# Editing a nanobody against a bacterial L,D-transpeptidase domain

Our starting design was a nanobody that sat against its target mainly through CDR3, with support from CDR1, CDR2 and the framework. The target was a bacterial L,D-TPase catalytic domain-containing protein.

The target sequence: MVVHLSEQKAYFYKGKRLVGESTVSTGKPGFSTPPGRYHVISKDRNHVSSEFGDYVDDYGNIVRSNVDARKDPQPRGTRFDGARMPYCMHFNGGYAMHEGYVPRYAASHGCIRVPKGMAQHFFDASPEGMPVIVRE

The starting nanobody: QVQLVESGGGLVQAGGSLRLSCTASGRDFSNYDLAWFRQAPGKEREFLATVDWLGGNTYYMDSVKGRFTISRDKGKNTVYLQMDSLKPEDTAVYYCTADGVYNPNRVYWGQGTQVTVSS

Here is the predicted structure of the unmutated complex.
Amino acid sequence: MVVHLSEQKAYFYKGKRLVGESTVSTGKPGFSTPPGRYHVISKDRNHVSSEFGDYVDDYGNIVRSNVDARKDPQPRGTRFDGARMPYCMHFNGGYAMHEGYVPRYAASHGCIRVPKGMAQHFFDASPEGMPVIVRE
Amino acid sequence: QVQLVESGGGLVQAGGSLRLSCTASGRDFSNYDLAWFRQAPGKEREFLATVDWLGGNTYYMDSVKGRFTISRDKGKNTVYLQMDSLKPEDTAVYYCTADGVYNPNRVYWGQGTQVTVSS
Repeated sequence: MVVHLSEQKAYFYKGKRLVGESTVSTGKPGFSTPPGRYHVISKDRNHVSSEFGDYVDDYGNIVRSNVDARKDPQPRGTRFDGARMPYCMHFNGGYAMHEGYVPRYAASHGCIRVPKGMAQHFFDASPEGMPVIVRE
Repeated sequence: QVQLVESGGGLVQAGGSLRLSCTASGRDFSNYDLAWFRQAPGKEREFLATVDWLGGNTYYMDSVKGRFTISRDKGKNTVYLQMDSLKPEDTAVYYCTADGVYNPNRVYWGQGTQVTVSS
């Protein structure tokens, strides 16, 4: 798989044959997805983030939305509700590819967001150890 | 509870100007990125411009760069789109969005405001 940061596109290959392509949304300025040659490290079809999410009360109401649990203090009487990141594939430490909102620009906190439908196709077609190349 | 409401749309002559505003309510949006999109009849929704939650960084599509200006009022969860040198091709429904950069499950859309540019 090859991710082109300048195009905000990912290209999926079997050997030399292009067999799929998708728009993506990669890390925004200040949180750029690092270029490099990587591999799929781990896969989690129903990943729930331990770092990013919301703080919610006992009734399920959002008390603070869009939080980083490492930085944002947890209000009393709340619990952390982690963001759902379906079809998650880690390729470089904490960097992953997963289903998410894909505008036509780099908008994420560093992960590669893939549209609904295509995220499942990429996940199902990508064994652990498959090359993931991120380039300009 | 969460609402994004666009306003300032209407009918304008080609070469004219229009200022759209979008107010986000029901939550603190100070840590969200804000953006404008549009959709012309029979076309797919098109991204136009975004301003980050830090208040200084903007990005524009080439089709509107130099004619449109996005800005943000830090104190009011309000985003603006100043549209100058309007063309009939700019006729569309204009939408604002709020994107929770940390939590990708938090993306919100307004209902849209109609902009019609007559020749």

Numbering runs sequentially along each chain, not by an antibody scheme. Every structure and binding effect here came from computation, not experiment.

The binder's N31, Y32, V101, Y102 and N103 gathered around N66 in a target loop. Binder D33, D99 and R106 formed salt bridges with target K28, R113 and D54, respectively, while framework aromatics lay against target Y101, P103 and Y105. Each candidate was compared with the best design so far, the parent sequence.

## 1. Positions 31 and 32

We began with N to Y at position 31 and Y to Q at position 32. Both original residues touched target N66, with N31 hydrogen-bonding to its backbone and Y32 to target S65.

This candidate was predicted to bind far more weakly, and it had no reliable placement on the target. The edits may have disrupted a closely fitted set of hydrogen bonds.

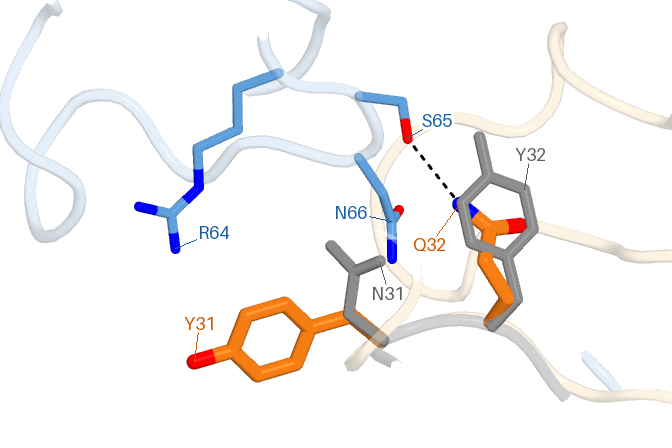
N to Y at position 31 and Y to Q at position 32, with old side chains gray, new ones orange, and target R64, S65 and N66 blue. Throughout, dashed lines are the polar contacts of just the one model drawn; the text counts only contacts that most of the models share.

## 2. Positions 33 and 107

Next came D to W at position 33 and V to I at position 107. The aspartate had paired with target K28, and the valine had rested on target Y101.

The pair was predicted to bind more weakly. Both new residues kept those neighbours, but tryptophan cannot form a salt bridge, so the lost charge pairing was the likelier cost.

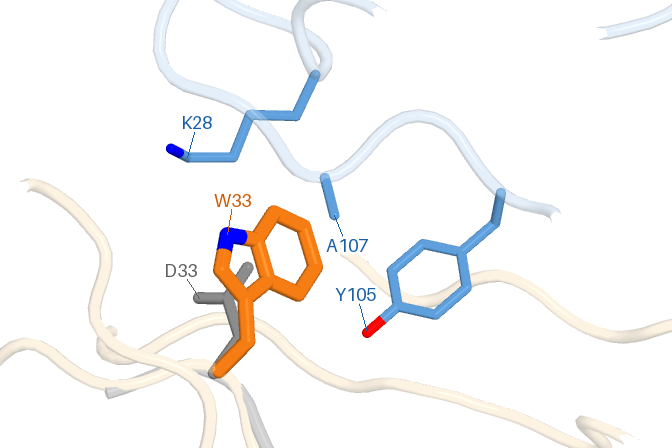
D to W at position 33, beside target K28, Y105 and A107.

## 3. Positions 31, 33, 102 and 105

This candidate combined N to S at position 31, D to E at position 33, Y to W at position 102 and N to E at position 105. Binder Y102 had nestled among target F52, N66, V67, D68 and H109. The others had met target N66, K28, and A83 with R84, respectively.

It was predicted to bind far more weakly, with no dependable arrangement. Tryptophan may have crowded the tyrosine's niche, though no single edit could be blamed.

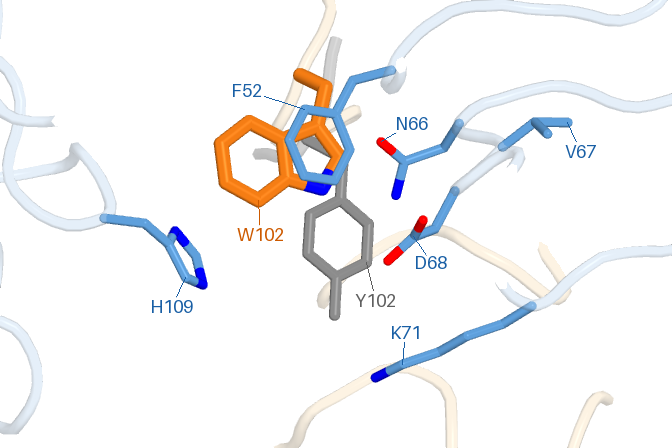
Y to W at position 102, among target F52, N66, V67, D68 and H109.

## 4. Positions 101, 103, 104 and 105

Within CDR3 came V to S at position 101, N to R at position 103, P to N at position 104 and N to A at position 105. This stretch had touched target K28, H109 and M85 and hydrogen-bonded to target N66, D54 and R84.

The rewritten loop was predicted to bind far more weakly, and its position was uncertain. Removing proline's rigidity while changing its neighbours plausibly altered the loop's shape.

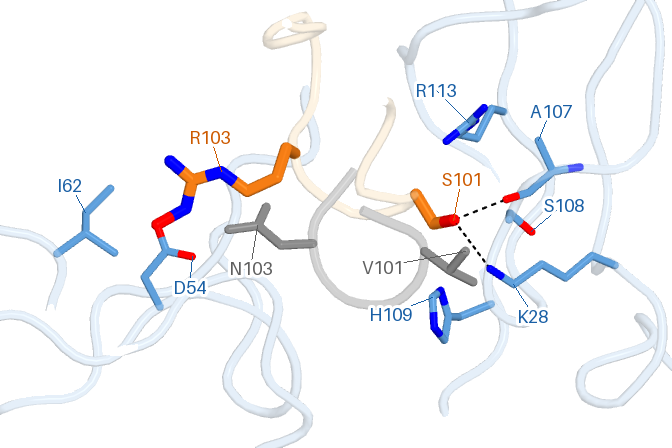
V to S at position 101 and N to R at position 103, near target K28, D54 and H109.

## 5. Positions 31, 32, 105 and 106

Here the edits were N to D at position 31, Y to L at position 32, N to R at position 105 and R to Q at position 106. The CDR1 pair had engaged target S65 and N66, and the CDR3 pair target A83, R84 and D54.

The result was predicted to bind far more weakly. No trustworthy complex emerged, perhaps because polar contacts were disturbed in both loops at once.

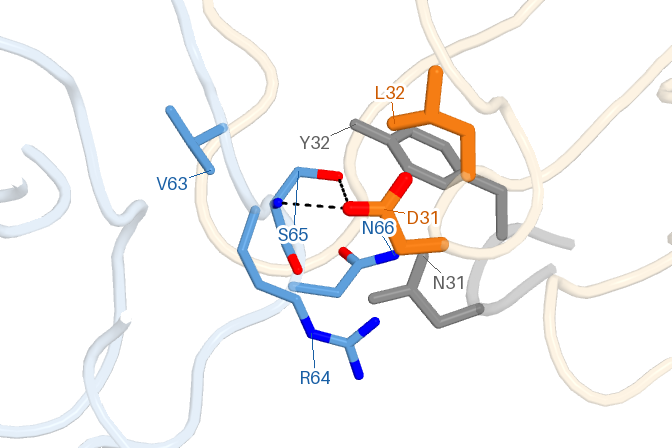
N to D at position 31 and Y to L at position 32, beside target S65 and N66.

## 6. Positions 59 and 107

Then came Y to R at position 59 and V to F at position 107. The tyrosine had only grazed target Y105, while the valine lay on target Y101.

This candidate was predicted to bind more tightly and became the parent sequence. Binder R59 lay against target P29 and Y105 and hydrogen-bonded to the backbone of target A106. Binder F107 kept contact with target Y101, although binder D99 lost it. Arginine's reach, phenylalanine's broader face, or both could explain the gain.

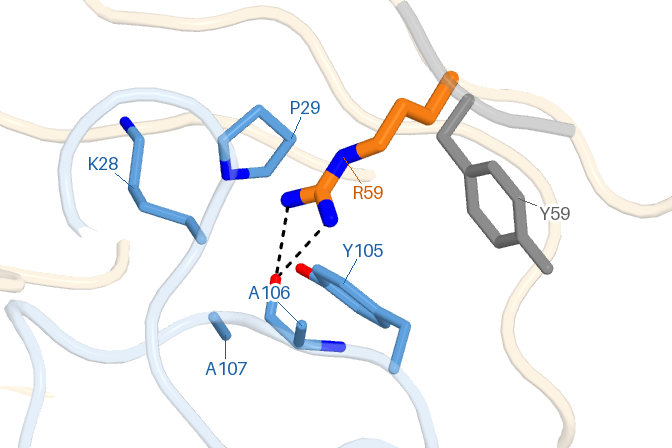
Y to R at position 59, beside target P29, Y105 and A106.

## 7. Positions 53 and 99

The next edits were W to F at position 53 and D to L at position 99. The tryptophan had no consistent partner, and the aspartate paired with target R113.

Predicted to bind more tightly, this candidate took over as the parent sequence. Binder L99 settled against target Y101, binder D52 gained a salt bridge with target K28, and binder G100 gained a backbone hydrogen bond to target R113. These may have outweighed losing the old salt bridge and some packing by binder N31.

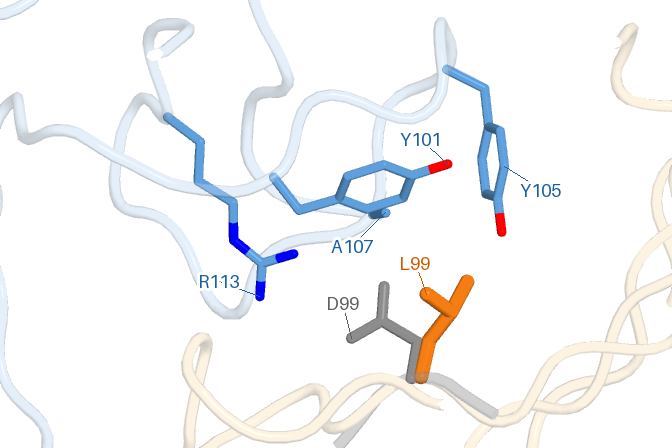
D to L at position 99, near target Y101 and R113.

## 8. Positions 30 and 31

Back in CDR1, we had S to K at position 30 and N to L at position 31. The serine had brushed target R64, and the asparagine had hydrogen-bonded to the backbone of target S65 and N66.

The design was predicted to bind far more weakly and could not be placed reliably. Leucine lacks asparagine's hydrogen-bonding amide, and lysine may also have been repelled by target R64.

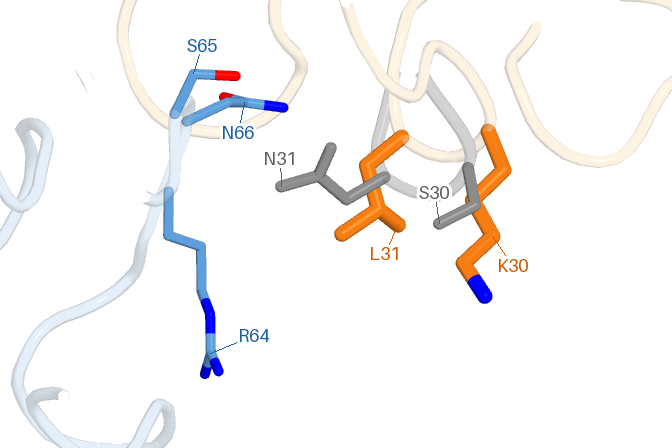
S to K at position 30 and N to L at position 31, beside target R64, S65 and N66.

## 9. Positions 33 and 99

This candidate carried D to R at position 33 and L to F at position 99, replacing the partners of target K28 and Y101.

It was predicted to bind far more weakly, leaving the binding geometry unresolved. Arginine would put a positive charge beside the target's lysine, and the larger phenylalanine may have added crowding.

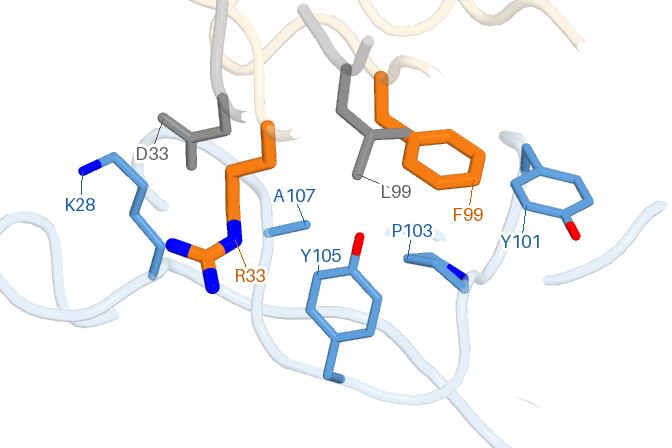
D to R at position 33 and L to F at position 99, near target K28 and Y101.

## 10. Positions 59 and 99

Two starting residues returned through R to Y at position 59 and L to D at position 99. The arginine had engaged target P29, Y105 and A106, and the leucine target Y101.

Together they were predicted to bind more weakly. Binder D99 regained its salt bridge with target R113, but binder Y59 found no lasting partner, and the polar contacts of binder D52 and G100 disappeared. The restored bridge apparently did not cover those losses.

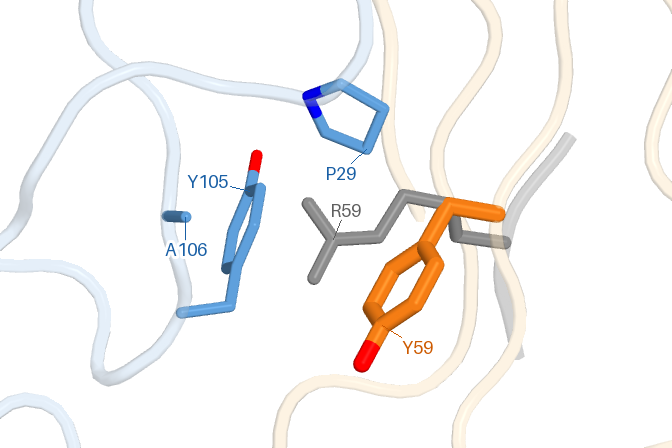
R to Y at position 59, beside target P29, Y105 and A106.

## 11. Positions 31, 32, 54 and 107

Next were N to D at position 31, Y to R at position 32, L to V at position 54 and F to Q at position 107. The CDR1 pair had held target S65 and N66, the leucine had no regular contact, and the phenylalanine touched target Y101.

This combination was predicted to bind far more weakly, without a convincing fit. New charges in CDR1 or the loss of aromatic surface could have been responsible.

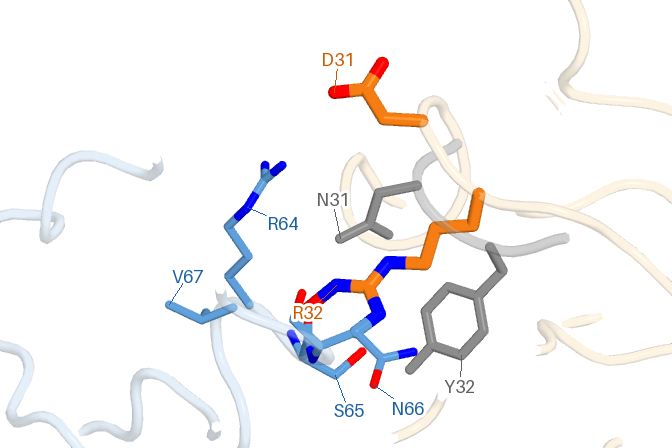
N to D at position 31 and Y to R at position 32, near target R64, S65 and N66.

## 12. Positions 59 and 103

Now R to Y at position 59 came with N to L at position 103. The arginine had met target P29, Y105 and A106. The asparagine had touched target G53, N66 and A83 and hydrogen-bonded to target D54 and N66.

The candidate was predicted to bind far more weakly. Binder L103 kept the packing without the hydrogen bonds, Y59 had no stable contact, and binder N105 let go of target A83 and R84. New hydrogen bonds from binder P104 and R106 seemingly did not compensate.

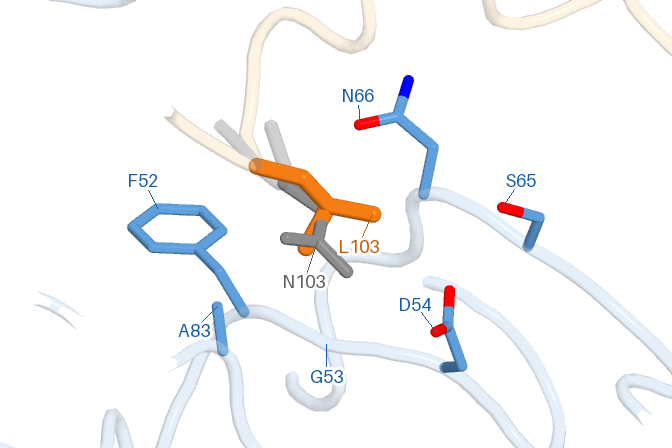
N to L at position 103, among target G53, D54, N66 and A83.

## 13. Positions 34 and 59

Here L to M at position 34 accompanied R to Y at position 59. The leucine had no persistent target contact, whereas the arginine reached target P29, Y105 and A106.

This version was predicted to bind more weakly. Neither new residue engaged the target consistently, and binder L99 lost touch with target Y101. Giving up the arginine's contacts was a plausible cause.

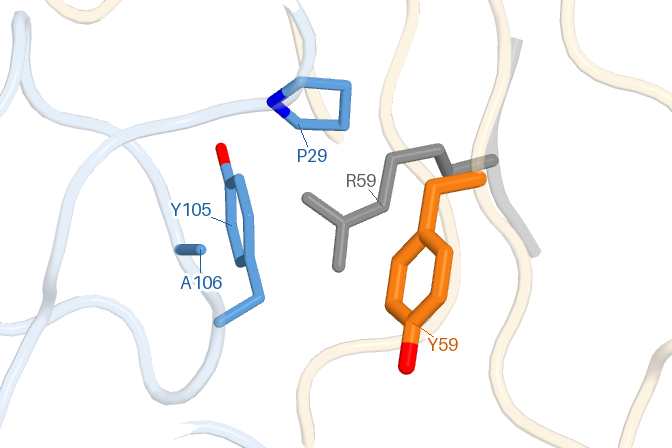
R to Y at position 59, near target P29, Y105 and A106.

## 14. Positions 57 and 103

Then came N to T at position 57 and N to L at position 103. The first asparagine had no regular partner, while the second hydrogen-bonded to target D54 and N66.

The pair was predicted to bind more weakly. Leucine again lay against target G53, N66 and A83 without those bonds, and binder G100 and N105 lost hydrogen bonds too. Those losses probably outweighed the new contacts of binder P104 with target Y101 and R113.

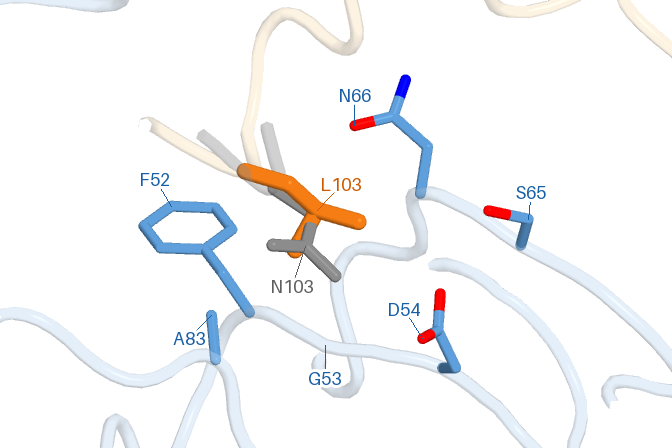
N to L at position 103, beside target G53, D54, N66 and A83.

## 15. Positions 34, 59, 99 and 103

This candidate joined L to M at position 34, R to Y at position 59, L to D at position 99 and N to L at position 103. Binder L34 had no consistent partner. Binder R59 had met target P29, Y105 and A106, L99 target Y101, and N103 target G53, D54, N66 and A83.

It was predicted to bind more tightly and became the parent sequence, although every edit had appeared in a losing candidate. The nanobody shifted on the target. Binder Y59 now touched target P29, D99 paired with target R113, and L103 retained the asparagine's packing. Binder D33 gained a hydrogen bond to target H109, and binder R27 and Y32 pressed against target S65, while binder D52 and G100 lost their polar contacts. The shift may have let these edits suit one another, though the contacts alone did not explain the reversal.

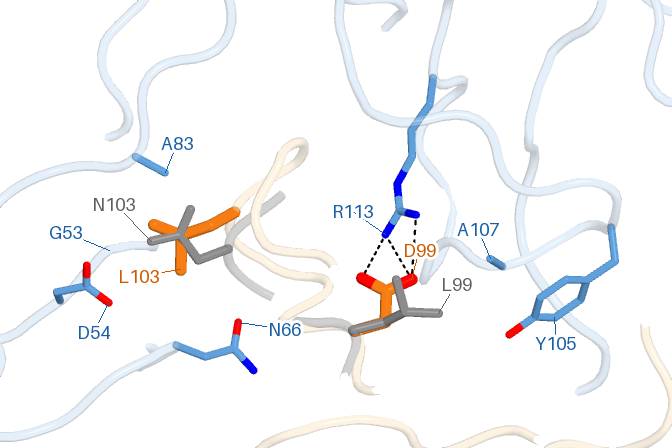
N to L at position 103 and L to D at position 99, with target G53, N66, A83 and R113.

## The resulting design

Candidate 15 was the best overall, predicted to bind far more tightly than the start. It differed from the start by M34, F53, L103 and F107.

Its sequence: QVQLVESGGGLVQAGGSLRLSCTASGRDFSNYDMAWFRQAPGKEREFLATVDFLGGNTYYMDSVKGRFTISRDKGKNTVYLQMDSLKPEDTAVYYCTADGVYLPNRFYWGQGTQVTVSS

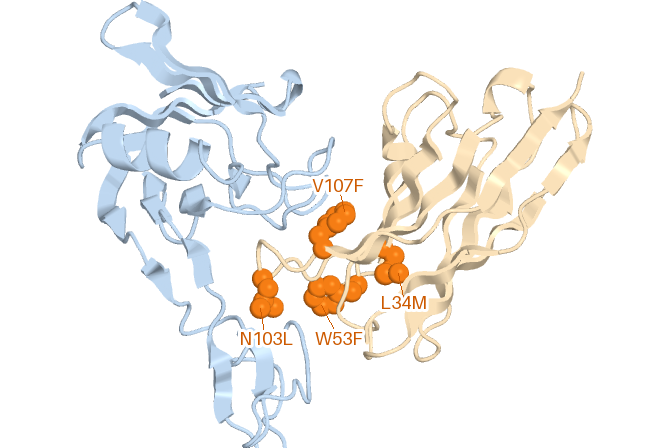
The whole final complex, with the target pale blue, the binder pale orange, and side chains that differ from the start as orange spheres.

So what did this target want? The predictions favored hydrogen-bonding partners for target S65 and N66, supplied by binder N31, Y32 and the backbone of Y102, whose ring filled the neighbouring niche. They favored complementary charges, with binder D33 facing target K28 and binder R106 facing target D54. They also favored aromatic cover for target Y101, P103 and Y105, from binder F107 and the framework.

Binder positions 59, 99 and 103 appeared to depend on one another. Arginine, leucine and asparagine suited one arrangement, while tyrosine, aspartate and leucine, alongside M34, suited the shifted one.

The predictions argued against replacing binder N31, Y32 or D33, or broadly rewriting CDR3. Because edits always came in groups, those cautions applied most firmly to the combinations tried.